Engineer: An aspartate sits amid the helical face of our target, SpoIIAA-like from Mariprofundus, beside exposed hydrophobic side chains. We start with an 83-residue minibinder.

Target sequence: MSIELEFKSNGVIIWHSGVVTGEDLILANKDVYSYKYDEGLLFQLADLSDVEDFDVSSNDMATLAAMDKQFIKGIKQFGCTVAPTDVLFGASRQWSAQAQKDGFDSHVVRSMDEAIAWFKSKGITVTLENKLDE

Starting binder: SYKSPRNMKSPYPEEDFELLDVLFREMLANIDRVFEIAEELKREYGPSEEIDRAAMEIVEALIERMGAIMEILRERHERREAQ

Here is the predicted structure of the unmutated complex.
């Protein structure tokens, strides 16, 4: 309930809601790097719009950074975070700065539309799957 | 809480994926233990950047080894499927 992964052929949308723990992030991160992306893992898009709180320690953040460093080694990928509130935006920018030190090209925006536009500017198509059969 | 998606497309057979999940959780328990030991040492000897750095090097090594296991299993599975 705290995290839902929406896999694409070229990346993943990571929907966050409620209280998100460090364990939640770490376990979801394992699945992000375990999925078979037909076009490769070119993007990660994290949506924080429905997050009520983070219960994440500095040790959890360090573990996540080490995972990203290990599993993104040698590939070019882009990350974007949707953080609508000032609190979420500020926290996300701190994380984004750390990710750039580890080789991510990442960005923080306040809306999903901005995120999709940013990925498009990098040559990456992100498709939101709506009611295709409804 | 977070649960892995059902029927997630995986580069591993289901039995290997289940084993990797167990090993991954054991790796996380070991990472927690490393941080606990580092905190215990800092309580006894005071704050120390050297202890923090050593803990992180161990954590990074554990993750690197897990990544190596995942790659070996992925490559073996791909070779079997190609034959």
């Amino acid at each position: 309930m705290s995290i839902e992964l929406e896999f694409k052929s070229n990346g993943v949308i990571i929907w966050h809601s409620g209280v998100v723990t460090g364990e939640d992030l770490i376990l979801a991160n394992k699945d992000v790097y375990s999925y078979k992306y037909d076009e490769g893992l070119l993007f990660q898009l994290a949506d924080l719009s429905d997050v009520e709180d983070f219960d994440v320690s500095s040790n959890d953040m360090a573990t996540l950074a080490a995972m990203d460093k290990q599993f993104i080694k040698g590939i070019k990928q882009f990350g974007c975070t949707v953080a609508p509130t000032d609190v979420l935006f500020g926290a996300s920018r701190q994380w984004s700065a750390q990710a750039q030190k580890d080789g991510f090209d990442s960005h923080v925006v306040r809306s999903m539309d901005e995120a999709i536009a940013w990925f498009k500017s990098k040559g990456i198509t992100v498709t939101l799957e709506n009611k295709l059969d409804e | 809480s977070y649960k892995s998606p059902r029927n997630m497309k995986s580069p591993y057979p289901e039995e290997d994926f289940e084993l990797l999940d167990v090993l991954f959780r054991e790796m996380l328990a070991n990472i927690d233990r490393v941080f606990e030991i580092a905190e215990e040492l800092k309580r006894e000897y005071g704050p120390s950047e050297e202890i923090d750095r050593a803990a992180m090097e161990i954590v990074e090594a554990l993750i690197e080894r897990m990544g190596a296991i995942m790659e070996i299993l992925r490559e073996r599975h791909e070779r079997r499927e190609a034959q």

How do they meet?

Analyst: That aspartate is the target's D31. The binder's opening loop runs past it, while two binder helices cover the surface around the target's I26, K30, N59 and M67. All the structures and outcomes here are model predictions, and none is a laboratory measurement.

Engineer: Does mutating the binder from D to M at position 21 improve binding?

Analyst: No, predicted binding is neither better nor worse. In the first helix, D21 forms a salt bridge with target K30. Methionine packs against that lysine instead, and binder S4 gains a hydrogen bond to it, which may compensate. The starting design remains the current lead.

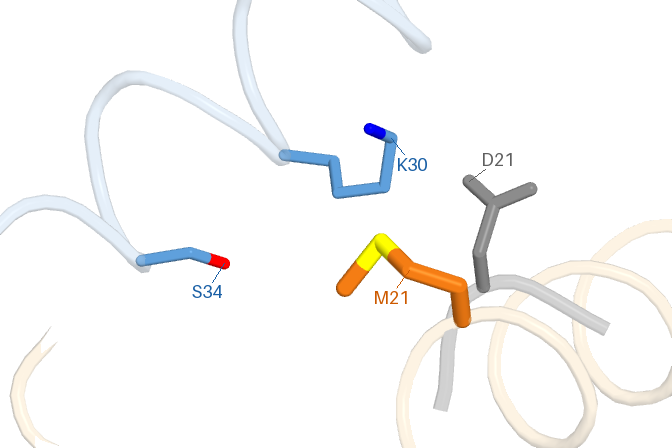
D to M at position 21 near target K30 and S34, with the old side chain gray, the new one orange and target residues blue. Only one of the repeated predictions is pictured each time, with dashes for its possible hydrogen bonds; the text counts only contacts that most of the models share.

Engineer: Is binding gained or reduced with Y to I at position 2?

Analyst: Reduced, in the prediction. This loop tyrosine lies against the target's I3, L5, D24, L27, A28 and D31, hydrogen-bonding to D31 and, through backbone, to D24. Isoleucine holds no stable contact, and the pose shifts. It probably lacks both the ring's reach and its hydroxyl.

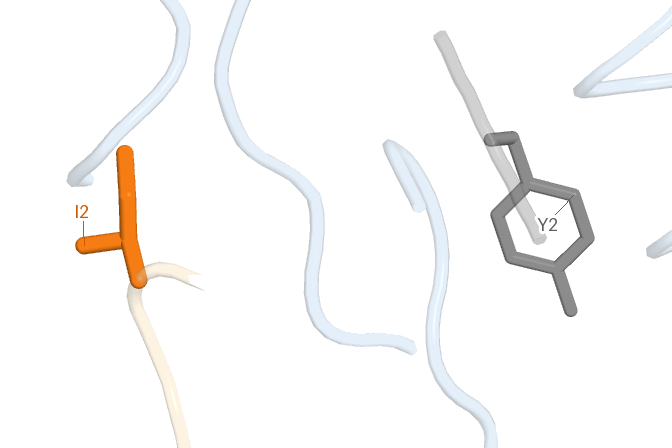
Y to I at position 2, with the old binder overlaid on the new pose and no target residue close enough to draw.

Engineer: Is P to N at position 5 an upgrade or a downgrade?

Analyst: Neither; the model shows a sideways move. The loop proline only grazes target F7 and D31, and asparagine grazes D31, so little changes hands.

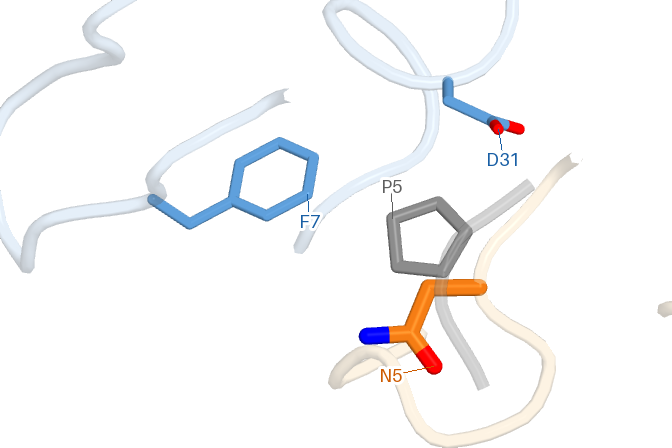
P to N at position 5, beside target F7 and D31.

Engineer: Does E to G at position 64 bind worse than the current lead?

Analyst: No, their predicted binding is comparable. The glutamate, in the second helix, rests against target Q70, which glycine hardly reaches. That contact seems dispensable.

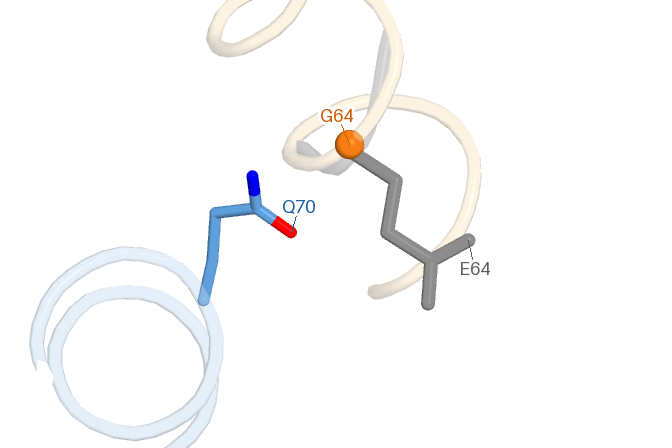
E to G at position 64, beside target Q70.

Engineer: What's the effect of Y to V at position 2?

Analyst: Negative, as modelled. Valine keeps none of the tyrosine's contacts, the pose shifts, and binder K9 loses its salt bridge with target D38. As with isoleucine, a short branched side chain apparently cannot anchor the loop.

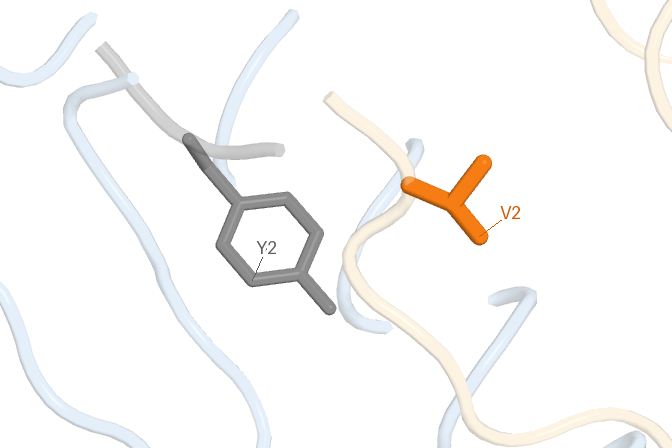
Y to V at position 2, with the old binder overlaid on the new pose and no target residue within drawing range.

Engineer: Does R to A at position 79 enhance binding?

Analyst: No, computed binding is essentially unaltered. Near the end of the second helix, neither residue makes lasting contact with the target.

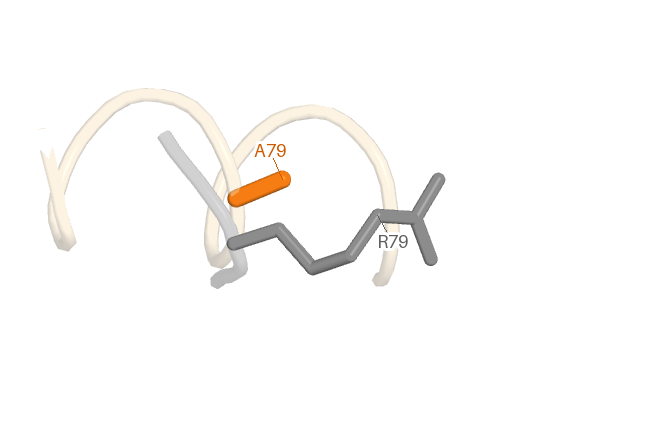
R to A at position 79, with no target residue near enough to show.

Engineer: Is F to R at position 17, with G to N at position 67, an improvement?

Analyst: No, a predicted regression. In the first helix, F17 brushes target K30, D31 and S34, whereas arginine has no settled contact. In the second, asparagine packs against target Q70 and F71, which glycine only skims. Binder K9 also loses its backbone hydrogen bond with target K36. Either mutation could be responsible.

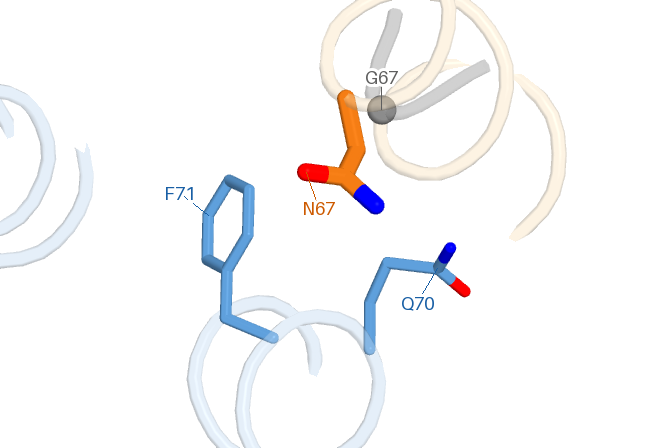
G to N at position 67, beside target Q70 and F71.

Engineer: Do we gain or lose binding with E to R at position 60?

Analyst: Neither; the prediction is about the same. This second-helix glutamate just reaches target A66 and K69, and arginine just reaches A66. The position is probably too peripheral for charge reversal to matter.

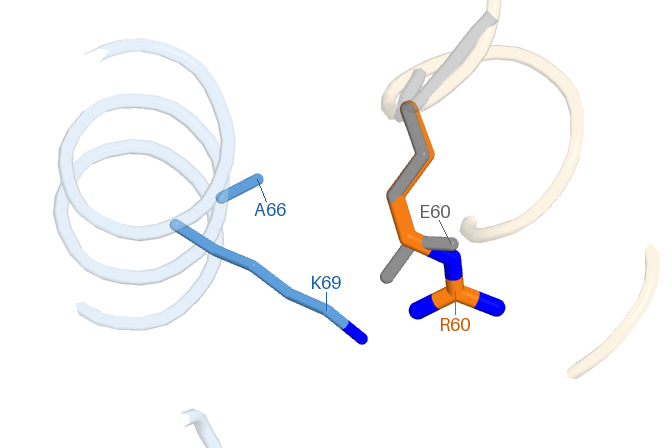
E to R at position 60, near target A66 and K69.

Engineer: Upgrade or downgrade for F to E at position 35?

Analyst: A predicted downgrade. Both residues pack from the first helix against target N59, so the contacts don't explain it. Replacing a broad ring with a charge may be costly there.

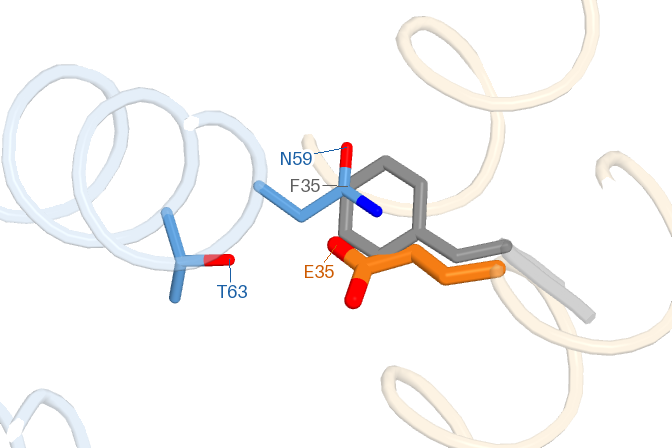
F to E at position 35, beside target N59 and T63.

Engineer: Is F to L at position 35 worse than the current lead?

Analyst: Yes, it is predicted to be worse. Leucine also meets target N59, and it is uncharged, so charge cannot explain both results. Phenylalanine's size or flat shape may matter.

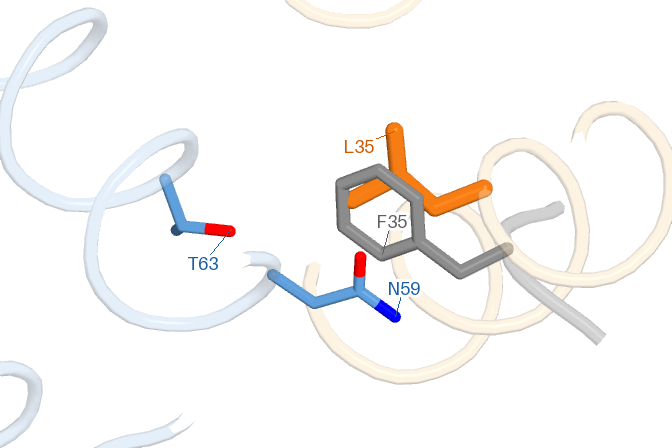
F to L at position 35, beside target N59 and T63.

Engineer: What's the effect of P to L at position 11?

Analyst: Positive, by prediction. The loop proline sits at the fringe of target S34 and K36. Leucine packs against both and makes a backbone-to-backbone hydrogen bond with S34, while binder Y12 also settles against S34. Proline lacks a backbone NH and restricts the chain, so replacing it plausibly lets the loop fit closer. This design becomes the current lead, although binder D32 now lies near the like-charged target D60.

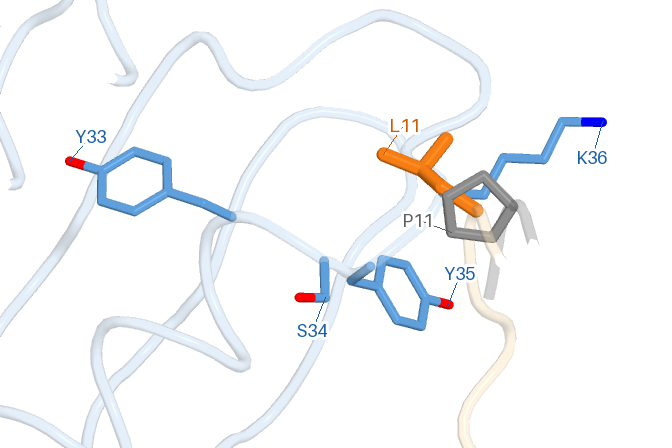
P to L at position 11, beside target Y33, S34, Y35 and K36.

Engineer: Does Y to L at position 2, with E to D at position 64, enhance binding?

Analyst: No, it greatly reduces predicted binding. Leucine retains only target L27 from the tyrosine's partners, and binder S1 loses its hydrogen bonds to target S2. At 64, both acids merely skim target Q70. Earlier designs make the missing tyrosine the likelier cause, though this pair doesn't isolate it.

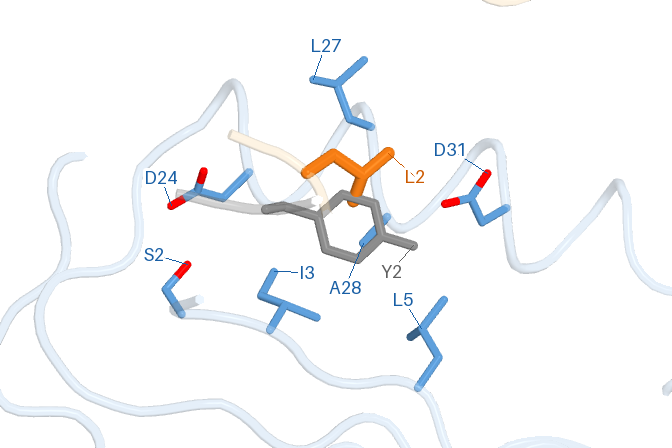
Y to L at position 2, among target S2, I3, L5, D24, L27, A28 and D31.

Engineer: Is F to M at position 17 an improvement?

Analyst: Yes, a predicted improvement. The ring only brushes target K30 and D31, whereas methionine packs against target S34, and binder L28 picks up target L27. A flexible, uncharged chain may fit this spot more easily. M17 joins L11 in the current lead.

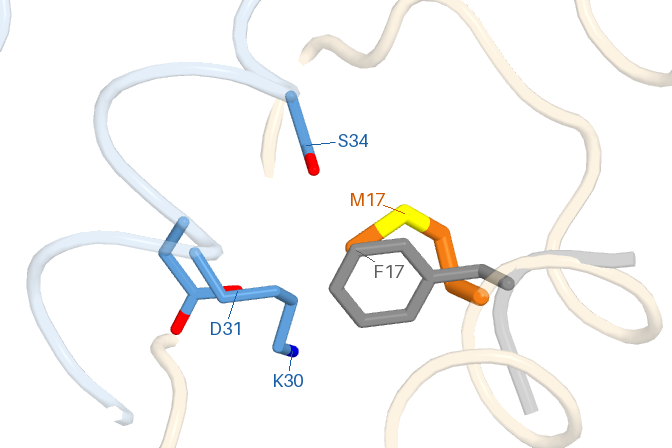
F to M at position 17, near target K30, D31 and S34.

Engineer: Is binding gained or reduced with M to L at position 8 and S to K at position 10?

Analyst: Reduced, according to the model. In the loop, M8 spans target F7, D31, S34 and Y35, while leucine keeps only F7 and Y35. Lysine trades the serine's hydrogen bond to the target S34 backbone for a salt bridge with target D31. That bridge apparently doesn't repay the losses, but the mutations' effects can't be separated.

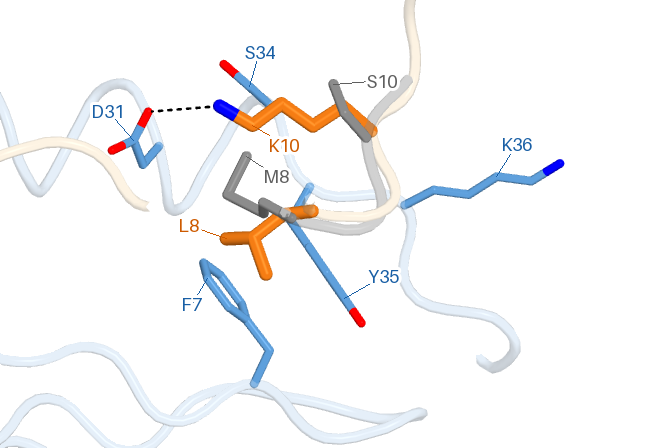
M to L at position 8 and S to K at position 10, near target F7, D31, S34, Y35 and K36.

Engineer: Is S to K at position 1, with L to K at position 28, an upgrade or a downgrade?

Analyst: A predicted upgrade. At the binder's tip, K1 gives up a backbone hydrogen bond to target S2 and only grazes S2 and D24. In the first helix, L28 packs against target I26 and L27. Lysine keeps I26, adds target E23 and forms a salt bridge with target D60. Its hydrocarbon stem and charged tip suit a hydrophobic patch bordered by acids, though neither mutation appears alone. Both enter the current lead.

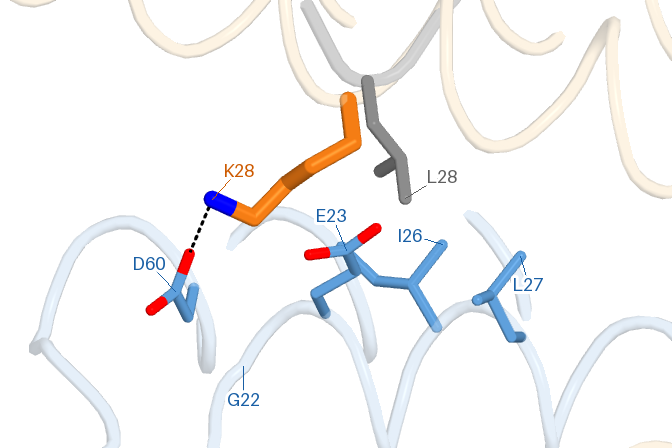
L to K at position 28, near target G22, E23, I26, L27 and D60.

Engineer: Does L to D at position 20 bind worse than the current lead?

Analyst: Yes, far worse in the prediction. This first-helix leucine lightly touches target K30 and S34. Aspartate packs against K30 without a salt bridge, and binder F24 loses target F71. Those changes hardly explain so large a drop; perhaps the charge is partly buried, or it unsettles the helix.

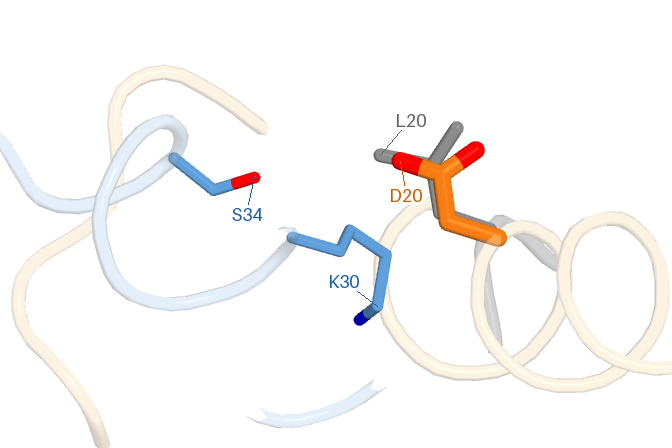
L to D at position 20, beside target K30 and S34.

Engineer: What's the effect of M to Q at position 8 with F to L at position 24?

Analyst: Negative, as computed. Of methionine's partners, the more polar glutamine keeps only target Y35, and binder S4 and S10 lose hydrogen bonds to target K30 and S34. In the first helix, F24 contacts target K30, M67 and F71; leucine keeps K30 but swaps the others for I26 and L27. Either change could contribute.

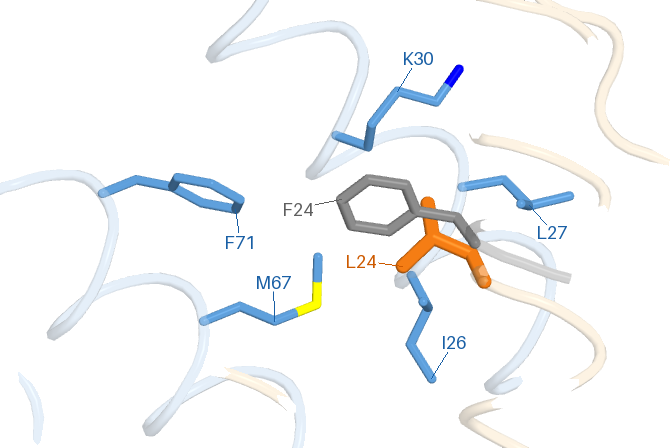
F to L at position 24, among target I26, L27, K30, M67 and F71.

Engineer: Does F to A at position 24 enhance binding?

Analyst: No, predicted binding stays about level. Alanine keeps only target K30, but binder M27 now meets target M67, perhaps covering for the ring. So losing F24 needn't explain the previous result. The current lead stays.

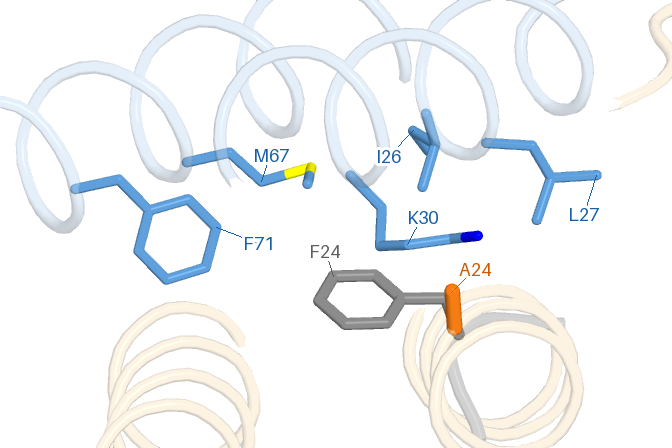
F to A at position 24, among target I26, L27, K30, M67 and F71.

Engineer: Is F to L at position 24, with F to Y at position 35, an improvement?

Analyst: No, a modelled regression. Leucine again exchanges target M67 and F71 for I26 and L27, while tyrosine still meets target N59. The binder's second helix loses packing against target A62 and Q70. Position 35 has already proved sensitive, but leucine at 24 could also be the cause.

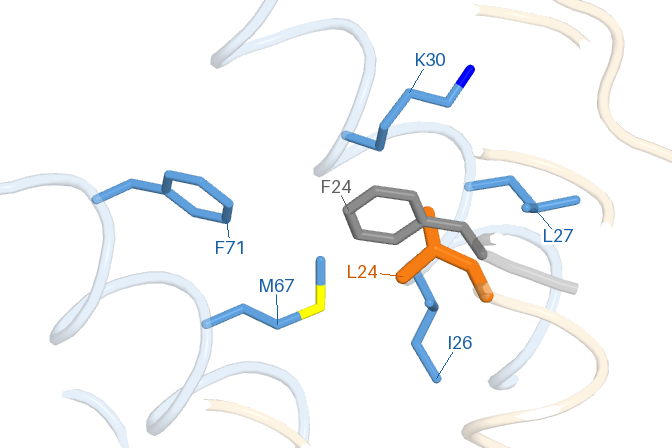
F to L at position 24, shown with target I26, L27, K30, M67 and F71.

Engineer: Which design is best overall?

Analyst: The one carrying K1, L11, M17 and K28. Its predicted binding is far better than the start's, and its interface is modelled with confidence.

Final binder: KYKSPRNMKSLYPEEDMELLDVLFREMKANIDRVFEIAEELKREYGPSEEIDRAAMEIVEALIERMGAIMEILRERHERREAQ

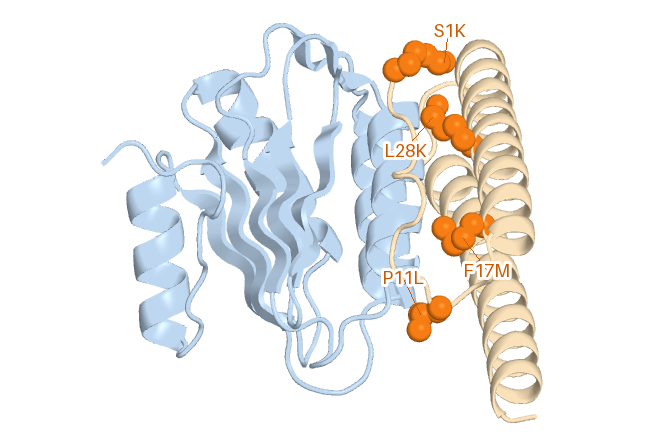
The final complex, with the target pale blue, the binder pale orange and side chains that differ from the start as orange spheres.

Engineer: What does this target want from a binder?

Analyst: The predictions favor tyrosine at binder position 2, covering the target's I3, L5, L27 and A28 and hydrogen-bonding to D31. Around target S34, they favor leucine at 11, with its backbone hydrogen bond, and flexible methionine at 17. They favor phenylalanine at 35 against target N59. On evidence from paired mutations only, they also support keeping M8 and S10, and placing lysine at 28 to reach target D60.

Binder positions 5, 21, 60, 64 and 79 each tolerate the single mutation tried, and 24 accepts alanine. The predictions argue against aliphatic replacements for Y2, aspartate at 20, and glutamate or leucine at 35.